# Designing a minibinder against a Eurotiales thioesterase domain

A glutamine on one helix of the target, a thioesterase domain-containing protein from Eurotiales, sits against two phenylalanines of the starting binder. That binder has 67 residues and meets the target with its second and third helices. All structures and outcomes here come from computation, not experiment.

Target sequence: MASPIAGVVLPDRPLTKFEEHVYSLAQQFATRTDGEDRWGIDSAALNLTFHSASPEPDAEIIFLMTIAPKHCNYLGNLHGGCAATLIDTLSSMILLGVSKPGFFQLGGVSRHLDVTYLRPVPAGTQVKLVSRVVNIGKRLALLRSEIVRVDTGAVCMVSDHEKANTDPEVKL

Starting binder: SEEEEAEAILEELLELLNKDEFDVKDFARIGELLNKYAKVYPEEAKKLQKRFQRKGKDFYEKYREEQ

Each variant changes the binder and is compared with the parent, the best design up to that point.

## The third helix and the target's Ser99 loop

Problem: Imagine changing the parent by Lys25 to Glu and Tyr60 to Leu. How would affinity compare?

Solution: Predicted affinity is much lower. Tyr60 lies against target His21 and hydrogen-bonds to target Ser99 and Gln105, whereas leucine rests only on target Leu25. Position 25 just grazes target Leu10 either way, so the lost polar contacts are the likelier cause.

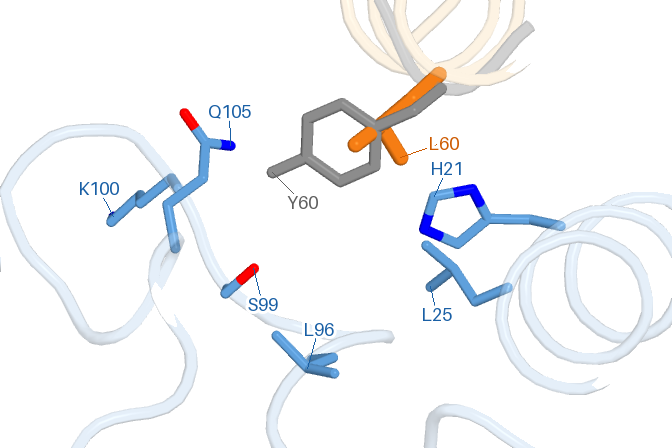
Tyr60 to Leu near target His21, Leu25, Ser99 and Gln105, with the old side chain gray, the new one orange and target residues blue. Each close-up shows one of several predicted models, with close polar atoms joined by dashes; some don't hold up in repeat predictions, and the text doesn't count them.

Problem: Is binding lost with Lys39 to Glu and Arg64 to Trp?

Solution: No, it is predicted to improve. Glu39 gains a contact with target Ile5. Position 64 leaves target Pro101 to lie against target Val98 and Lys100, hydrogen-bonding to the backbone of target Ser99. Tryptophan's broad ring and NH plausibly suit this partly nonpolar patch, though either change may contribute. Both are carried forward.

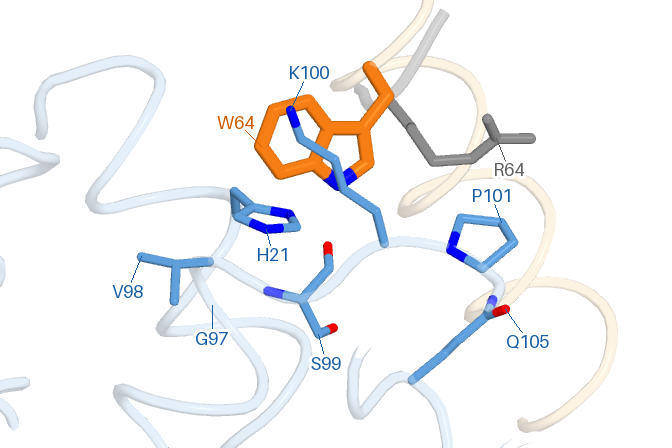
Arg64 to Trp beside target Val98, Ser99, Lys100 and Pro101.

## The second helix and the target's Leu10 and Tyr23

Problem: Will a variant with Ile9 to Pro, Ala28 to Leu, Glu32 to Tyr and Lys36 to Met bind worse?

Solution: Yes, far worse by prediction, with no reliable placement on the target. Ala28 fits against target Leu10 and Tyr23, where leucine may be too large. Glu32 and Lys36 touch target Ala6 and Pro4. Ile9 makes no lasting contact, but proline could disrupt the first helix.

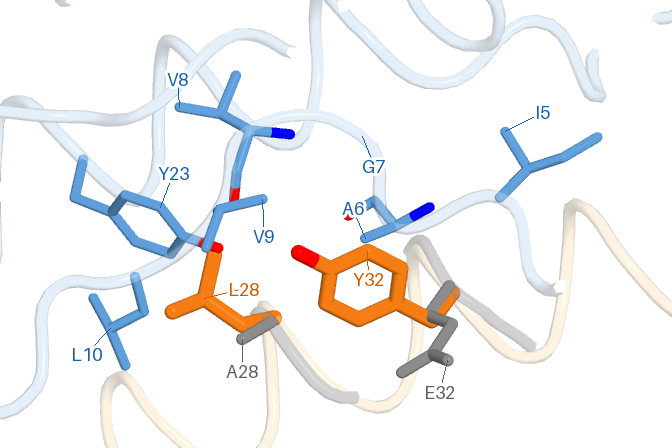
Ala28 to Leu and Glu32 to Tyr, laid onto the parent's pose near target Ala6, Leu10 and Tyr23.

Problem: With Lys25 to Phe and Gly31 to Glu, does the binder hold the target more or less avidly?

Solution: Much less avidly, in the prediction, and its position becomes uncertain. Lys25 only brushes target Leu10. Gly31 lies close to target Gln27 and Thr31, where adding a side chain may disturb the fit.

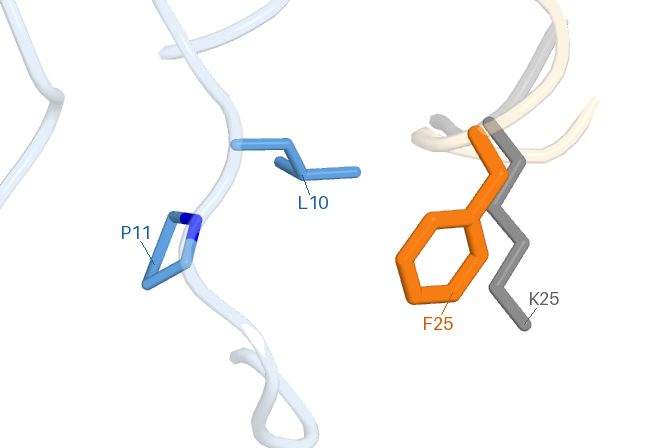
Lys25 to Phe, laid onto the parent's pose near target Leu10 and Pro11.

Problem: Suppose the only differences are Val24 to Leu and Tyr60 to Leu. What happens to affinity?

Solution: Computed affinity falls sharply, leaving no trustworthy pose. Val24 nestles among target Leu10, Glu20 and Tyr23, and leucine may overfill that space. Leu60 again removes the hydroxyl available to target Ser99, so neither change can be blamed alone.

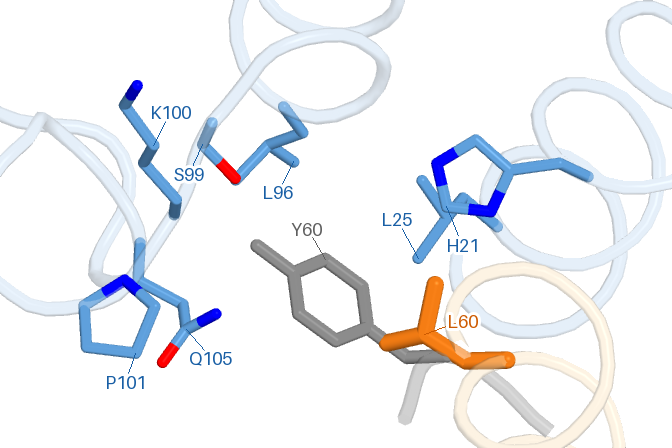
Tyr60 to Leu near target His21, Leu25 and Ser99.

## Side chains along the target's central helix

Problem: Is binding lost with Leu34 to Val, Glu39 to Thr, Phe52 to Leu and Glu66 to Asp?

Solution: Yes, predicted binding declines. Leu52 settles on target Thr31 instead of Gln28, and Thr39 loses target Ile5. Position 34 stays marginal. Asp66 gains a salt bridge with target Lys17, which apparently does not offset the losses.

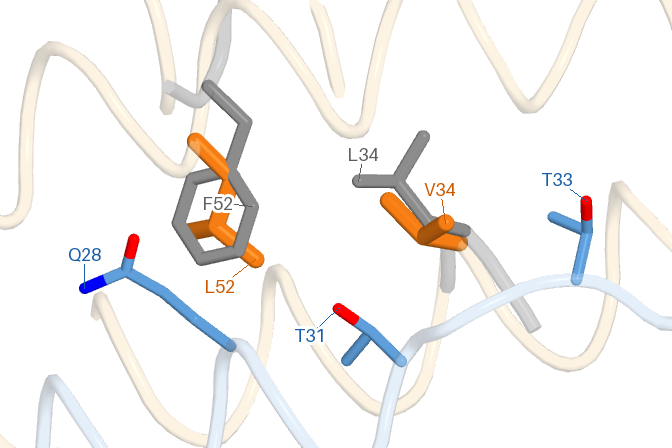
Phe52 to Leu and Leu34 to Val near target Gln28, Thr31 and Thr33.

Problem: Is a variant with Lys25 to Phe, Gln49 to His, Phe52 to Asn and Tyr63 to Ser going to bind worse?

Solution: Yes, it is predicted to bind worse, and in a different pose. Phe25 now meets target Gln28, Phe29, Arg32 and Leu106, while His49 lands on target Leu172. Asn52 has no stable partner, and Ser63 keeps target His21 but loses Phe18. Removing two aromatic rings may undermine the original arrangement.

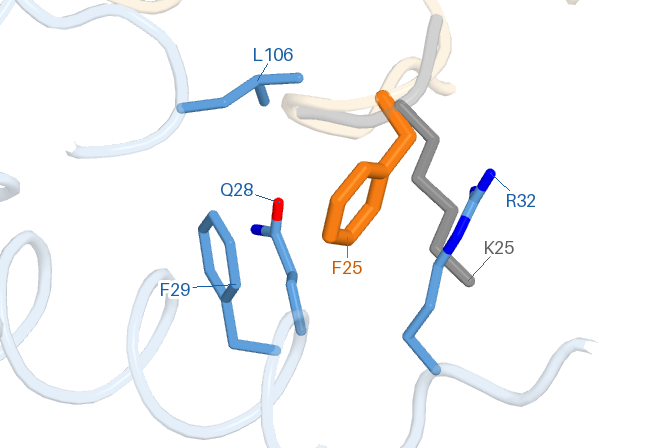
Lys25 to Phe, with the old binder laid onto the new pose, near target Gln28, Phe29, Arg32 and Leu106.

Problem: Do Gly31 to Gln, Glu32 to Met, Phe52 to Leu and Tyr63 to Asp make binding more or less avid?

Solution: Far less avid, as modelled, with no dependable pose. The variant removes the rings lying on target Gln28, Phe18 and His21, adds bulk near target Gln27 and alters the contact with target Ala6. Any of these could matter.

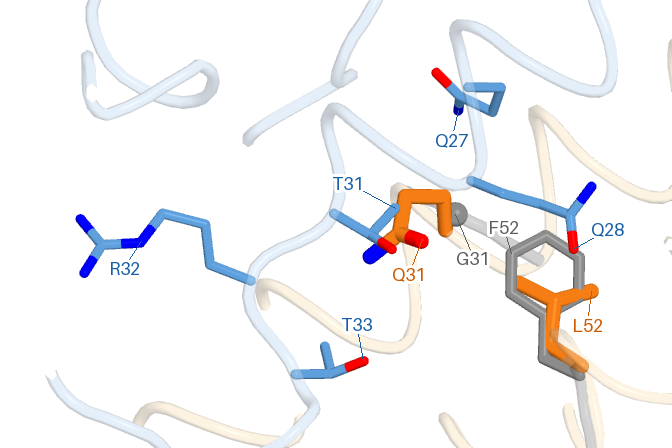
Gly31 to Gln and Phe52 to Leu, laid onto the parent's pose near target Gln27, Gln28 and Thr31.

Problem: Picture the parent with Val24 to Arg and Lys46 to Arg. How does affinity compare?

Solution: Expected affinity is much lower, and the binder cannot be placed reliably. Position 46, beside target Asp34, keeps its charge. The likelier trouble is a long, charged side chain in valine's compact spot by target Leu10 and Tyr23.

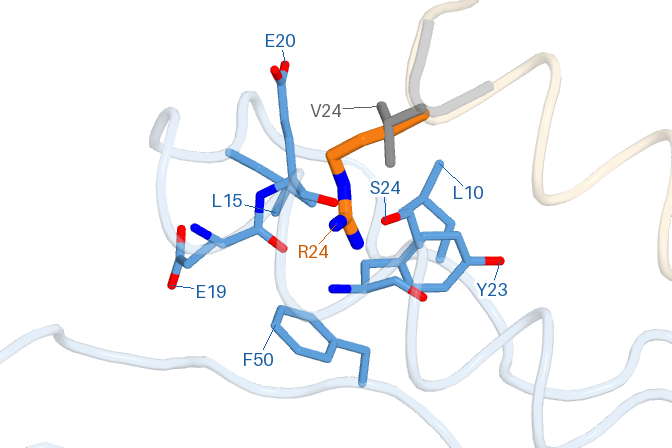
Val24 to Arg, laid onto the parent's pose among target Leu10, Glu20 and Tyr23.

Problem: Is binding lost with Phe27 to Trp and Tyr63 to Glu?

Solution: Yes, predicted binding drops steeply, and no clear pose emerges. Phe27 lies against target Ser24 and Gln28, where tryptophan may not fit. Glu63 puts a charge where a ring covered target Phe18 and His21.

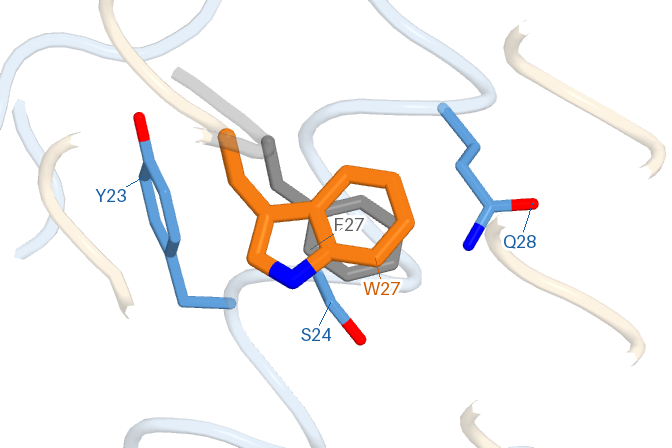
Phe27 to Trp beside target Tyr23, Ser24 and Gln28.

## The third helix and the target's Gln28

Problem: Will a variant with Lys46 to His and Tyr60 to Arg bind worse?

Solution: No, it is predicted to bind better. Arg60 gives up target Ser99 but lies along target His21 and Leu25 and hydrogen-bonds to target Ser24 and Gln28. Its long stem and polar tip seem suited to this mixed surface. His46 only skims target Thr33 and Asp34, making arginine the likelier contributor. Both changes enter the parent.

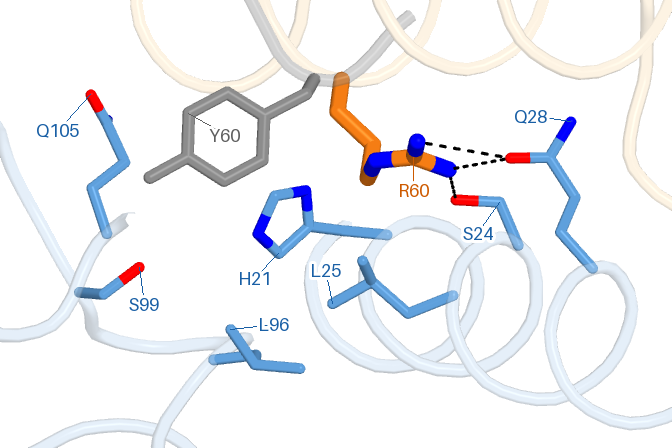
Tyr60 to Arg among target His21, Ser24, Leu25 and Gln28.

Problem: With Ala38 to Ile, Pro42 to Lys, Gln49 to Leu and Arg60 to Leu, is binding more or less avid?

Solution: Much less avid by prediction, without a convincing pose. Leu60 cannot reproduce the hydrogen bonds to target Ser24 and Gln28, and Leu49 removes a polar group beside target Thr33. Ile38 adds bulk near target Arg32, while Pro42 has no persistent contact to lose.

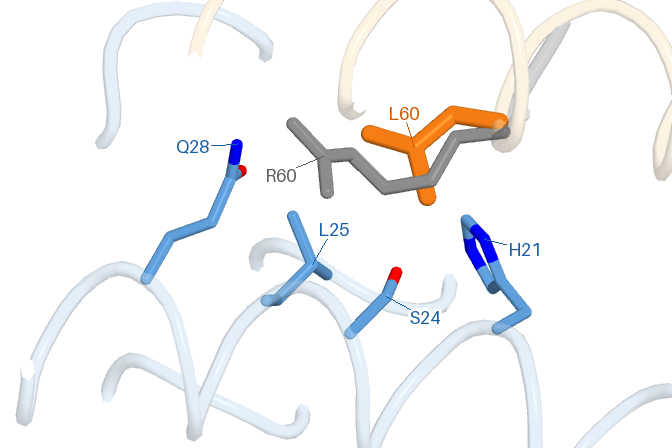
Arg60 to Leu near target His21, Ser24, Leu25 and Gln28.

Problem: Imagine making just Gln49 to Arg and Gln53 to Met. How would affinity compare?

Solution: Predicted affinity is higher. Arg49 keeps the contact with target Thr33 and adds hydrogen bonds to the backbone of target Gln28 and Thr31, where carbonyls near a helix end plausibly welcome a positive donor. Met53 rests on target Gln28, which Gln53 only brushed. Both are kept, and their shares are unknown.

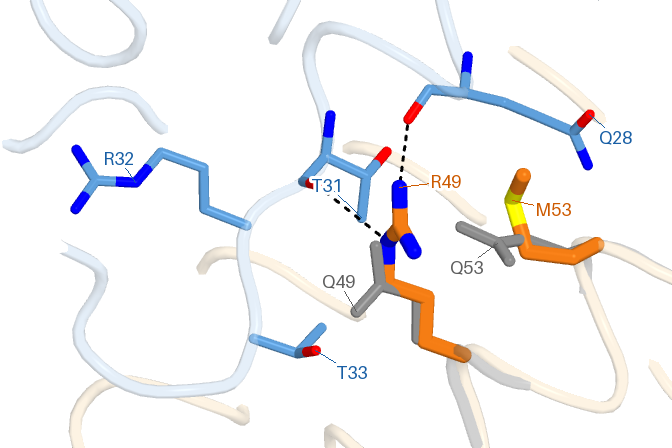
Gln49 to Arg and Gln53 to Met beside target Gln28, Thr31 and Thr33.

## The binder's loop and third helix

Problem: Is binding lost with Asp20 to Pro and Glu65 to Ala?

Solution: No, predicted binding is preserved. Neither position keeps contact with the target before or after, and the loop appears to tolerate proline. The parent stays.

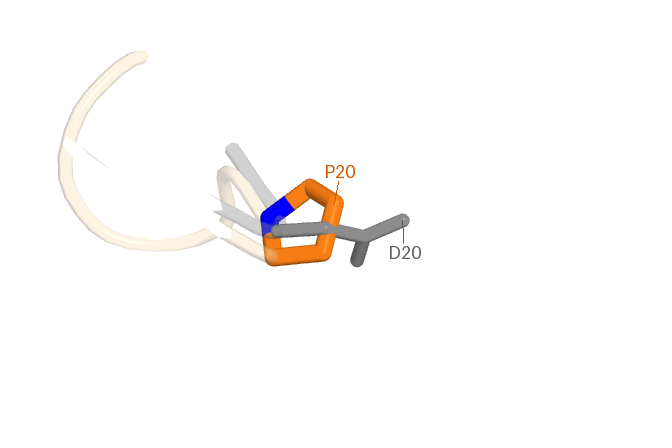
Asp20 to Pro, with no target residue close enough to draw.

Problem: Will Asp20 to Pro bind worse when paired with Lys57 to Arg?

Solution: No, about equally, as modelled. Position 57 also lacks a regular target partner and keeps its charge. Neither change is adopted.

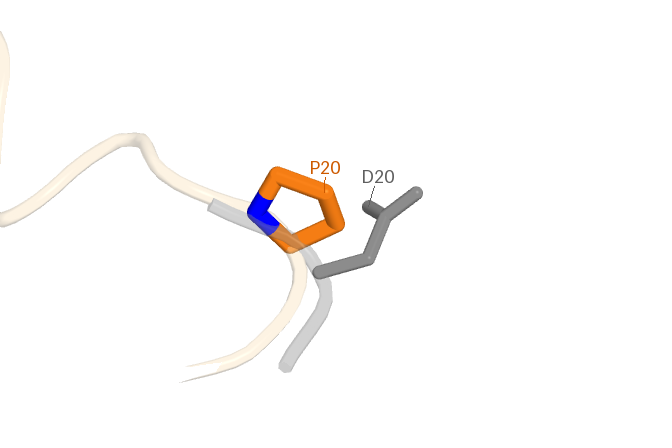
Asp20 to Pro, again with no target residue nearby.

## Around the target's Thr31 loop

Problem: Do Gly31 to Trp and Asn35 to Trp make binding more or less avid?

Solution: Less avid, in the prediction. Trp31 reaches widely, touching target Ile5, Ala6, Gln27 and Thr31, among others. But Trp35 loses asparagine's hydrogen bonds to the backbone of target Pro4, Ile5 and Arg32, and binder Phe27 and Ala28 leave target Tyr23. The added bulk seems to displace better-fitting contacts.

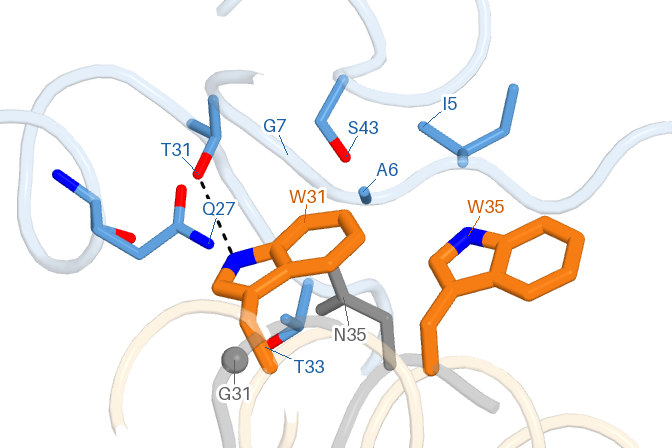
Asn35 to Trp and Gly31 to Trp near target Ile5, Gln27, Thr31 and Thr33.

Problem: Suppose the parent takes Ala6 to Leu, Phe22 to Leu, His46 to Arg and Lys57 to Arg. How does affinity compare?

Solution: Computed affinity is higher, although the contacts do not explain why. Positions 6, 22 and 57 stay off the interface. Arg46 only grazes target Asp34, Gly35 and Glu36, though attraction to that acidic loop might help. All four are carried forward.

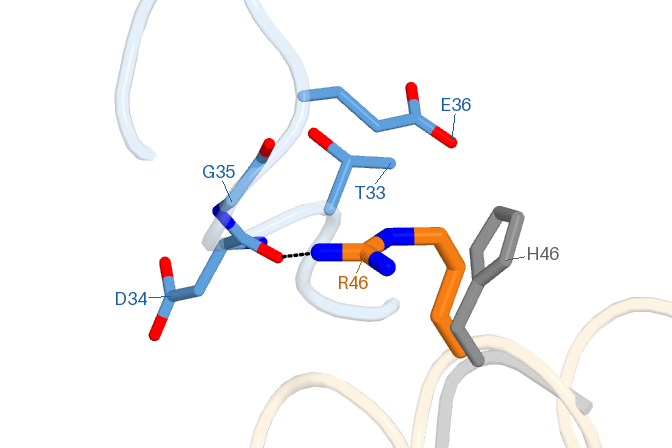
His46 to Arg near target Asp34, Gly35 and Glu36.

Problem: Is binding lost with Arg49 to Leu and Phe59 to Ile?

Solution: Yes, predicted binding declines steeply. Leu49 forfeits the hydrogen bonds to target Gln28 and Thr31 and hardly reaches the loop. Ile59 keeps target Ser24 but loses Glu20. Both losses may count.

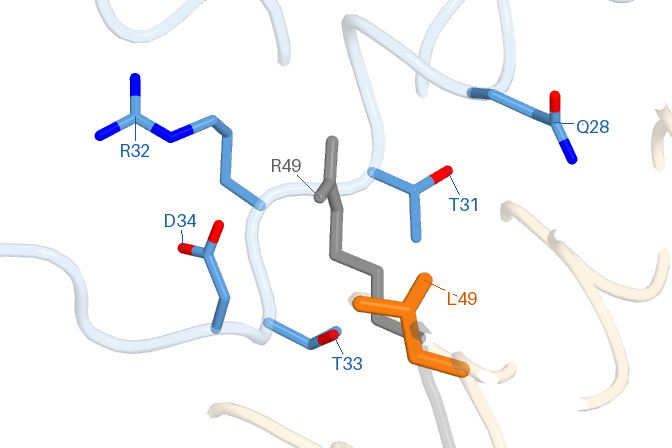
Arg49 to Leu near target Gln28, Thr31 and Thr33.

Problem: Is a variant with Lys36 to Arg and Arg49 to Lys going to bind worse?

Solution: No, it is expected to bind about equally. Arg36 loses target Ile5. Lys49 drops target Gln28 but hydrogen-bonds to the backbone of target Thr31, suggesting that either long, positive side chain can serve here. The parent stays.

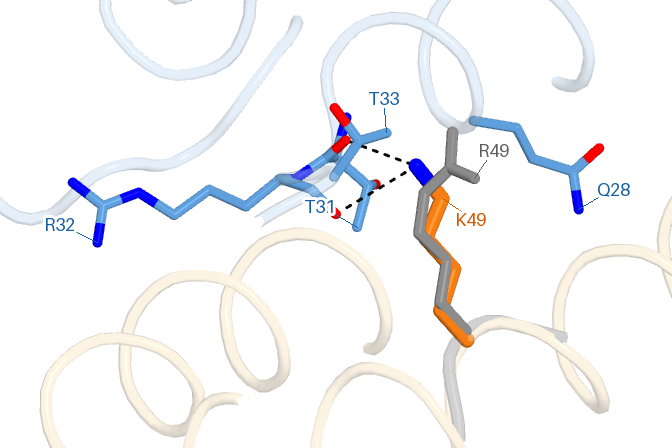
Arg49 to Lys near target Gln28, Thr31 and Thr33.

## What the target asks of a binder

The best design is the variant that introduces Leu6, Leu22, Arg46 and Arg57, inheriting Glu39, Arg49, Met53, Arg60 and Trp64. It is predicted to bind far better than the start, with a confidently modelled interface.

Final binder: SEEEELEAILEELLELLNKDELDVKDFARIGELLNKYAEVYPEEARKLRKRFMRKGRDFREKYWEEQ

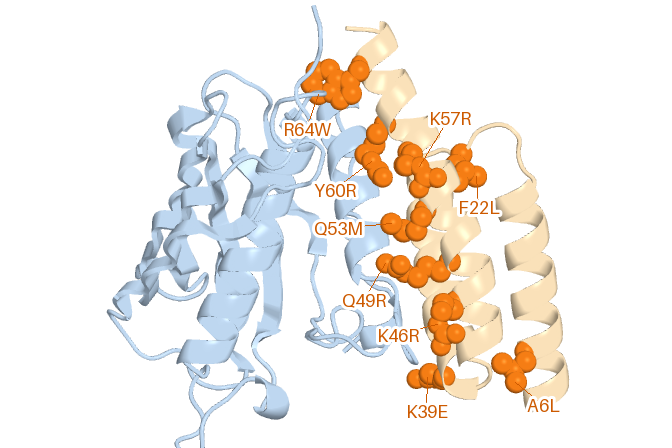
The final complex, with the target pale blue, the binder pale orange and side chains that differ from the start as orange spheres.

Because every variant combines changes, preferences at single positions are inferences. On the binder's second helix, the predictions favor compact Val24 and Ala28 against target Tyr23, phenylalanine at 27 and glycine at 31. They also favor Asn35 for hydrogen bonds to the target backbone, and Glu39, which finishes in a salt bridge with target Arg32.

On the third helix, they favor long hydrogen-bond donors: arginine or lysine at 49 for target Thr31, and arginine at 60 for target Ser24 and Gln28. Around these, binder Phe52 and Met53 cover target Gln28, Phe59 covers target Glu20 and Ser24, Tyr63 covers target Phe18 and His21, and Trp64 covers target Val98 and Lys100.

The predictions argue against extra bulk at binder positions 24, 27, 28, 31 and 35, against leucine at 49 or 60, and against removing the rings at 52, 59 and 63.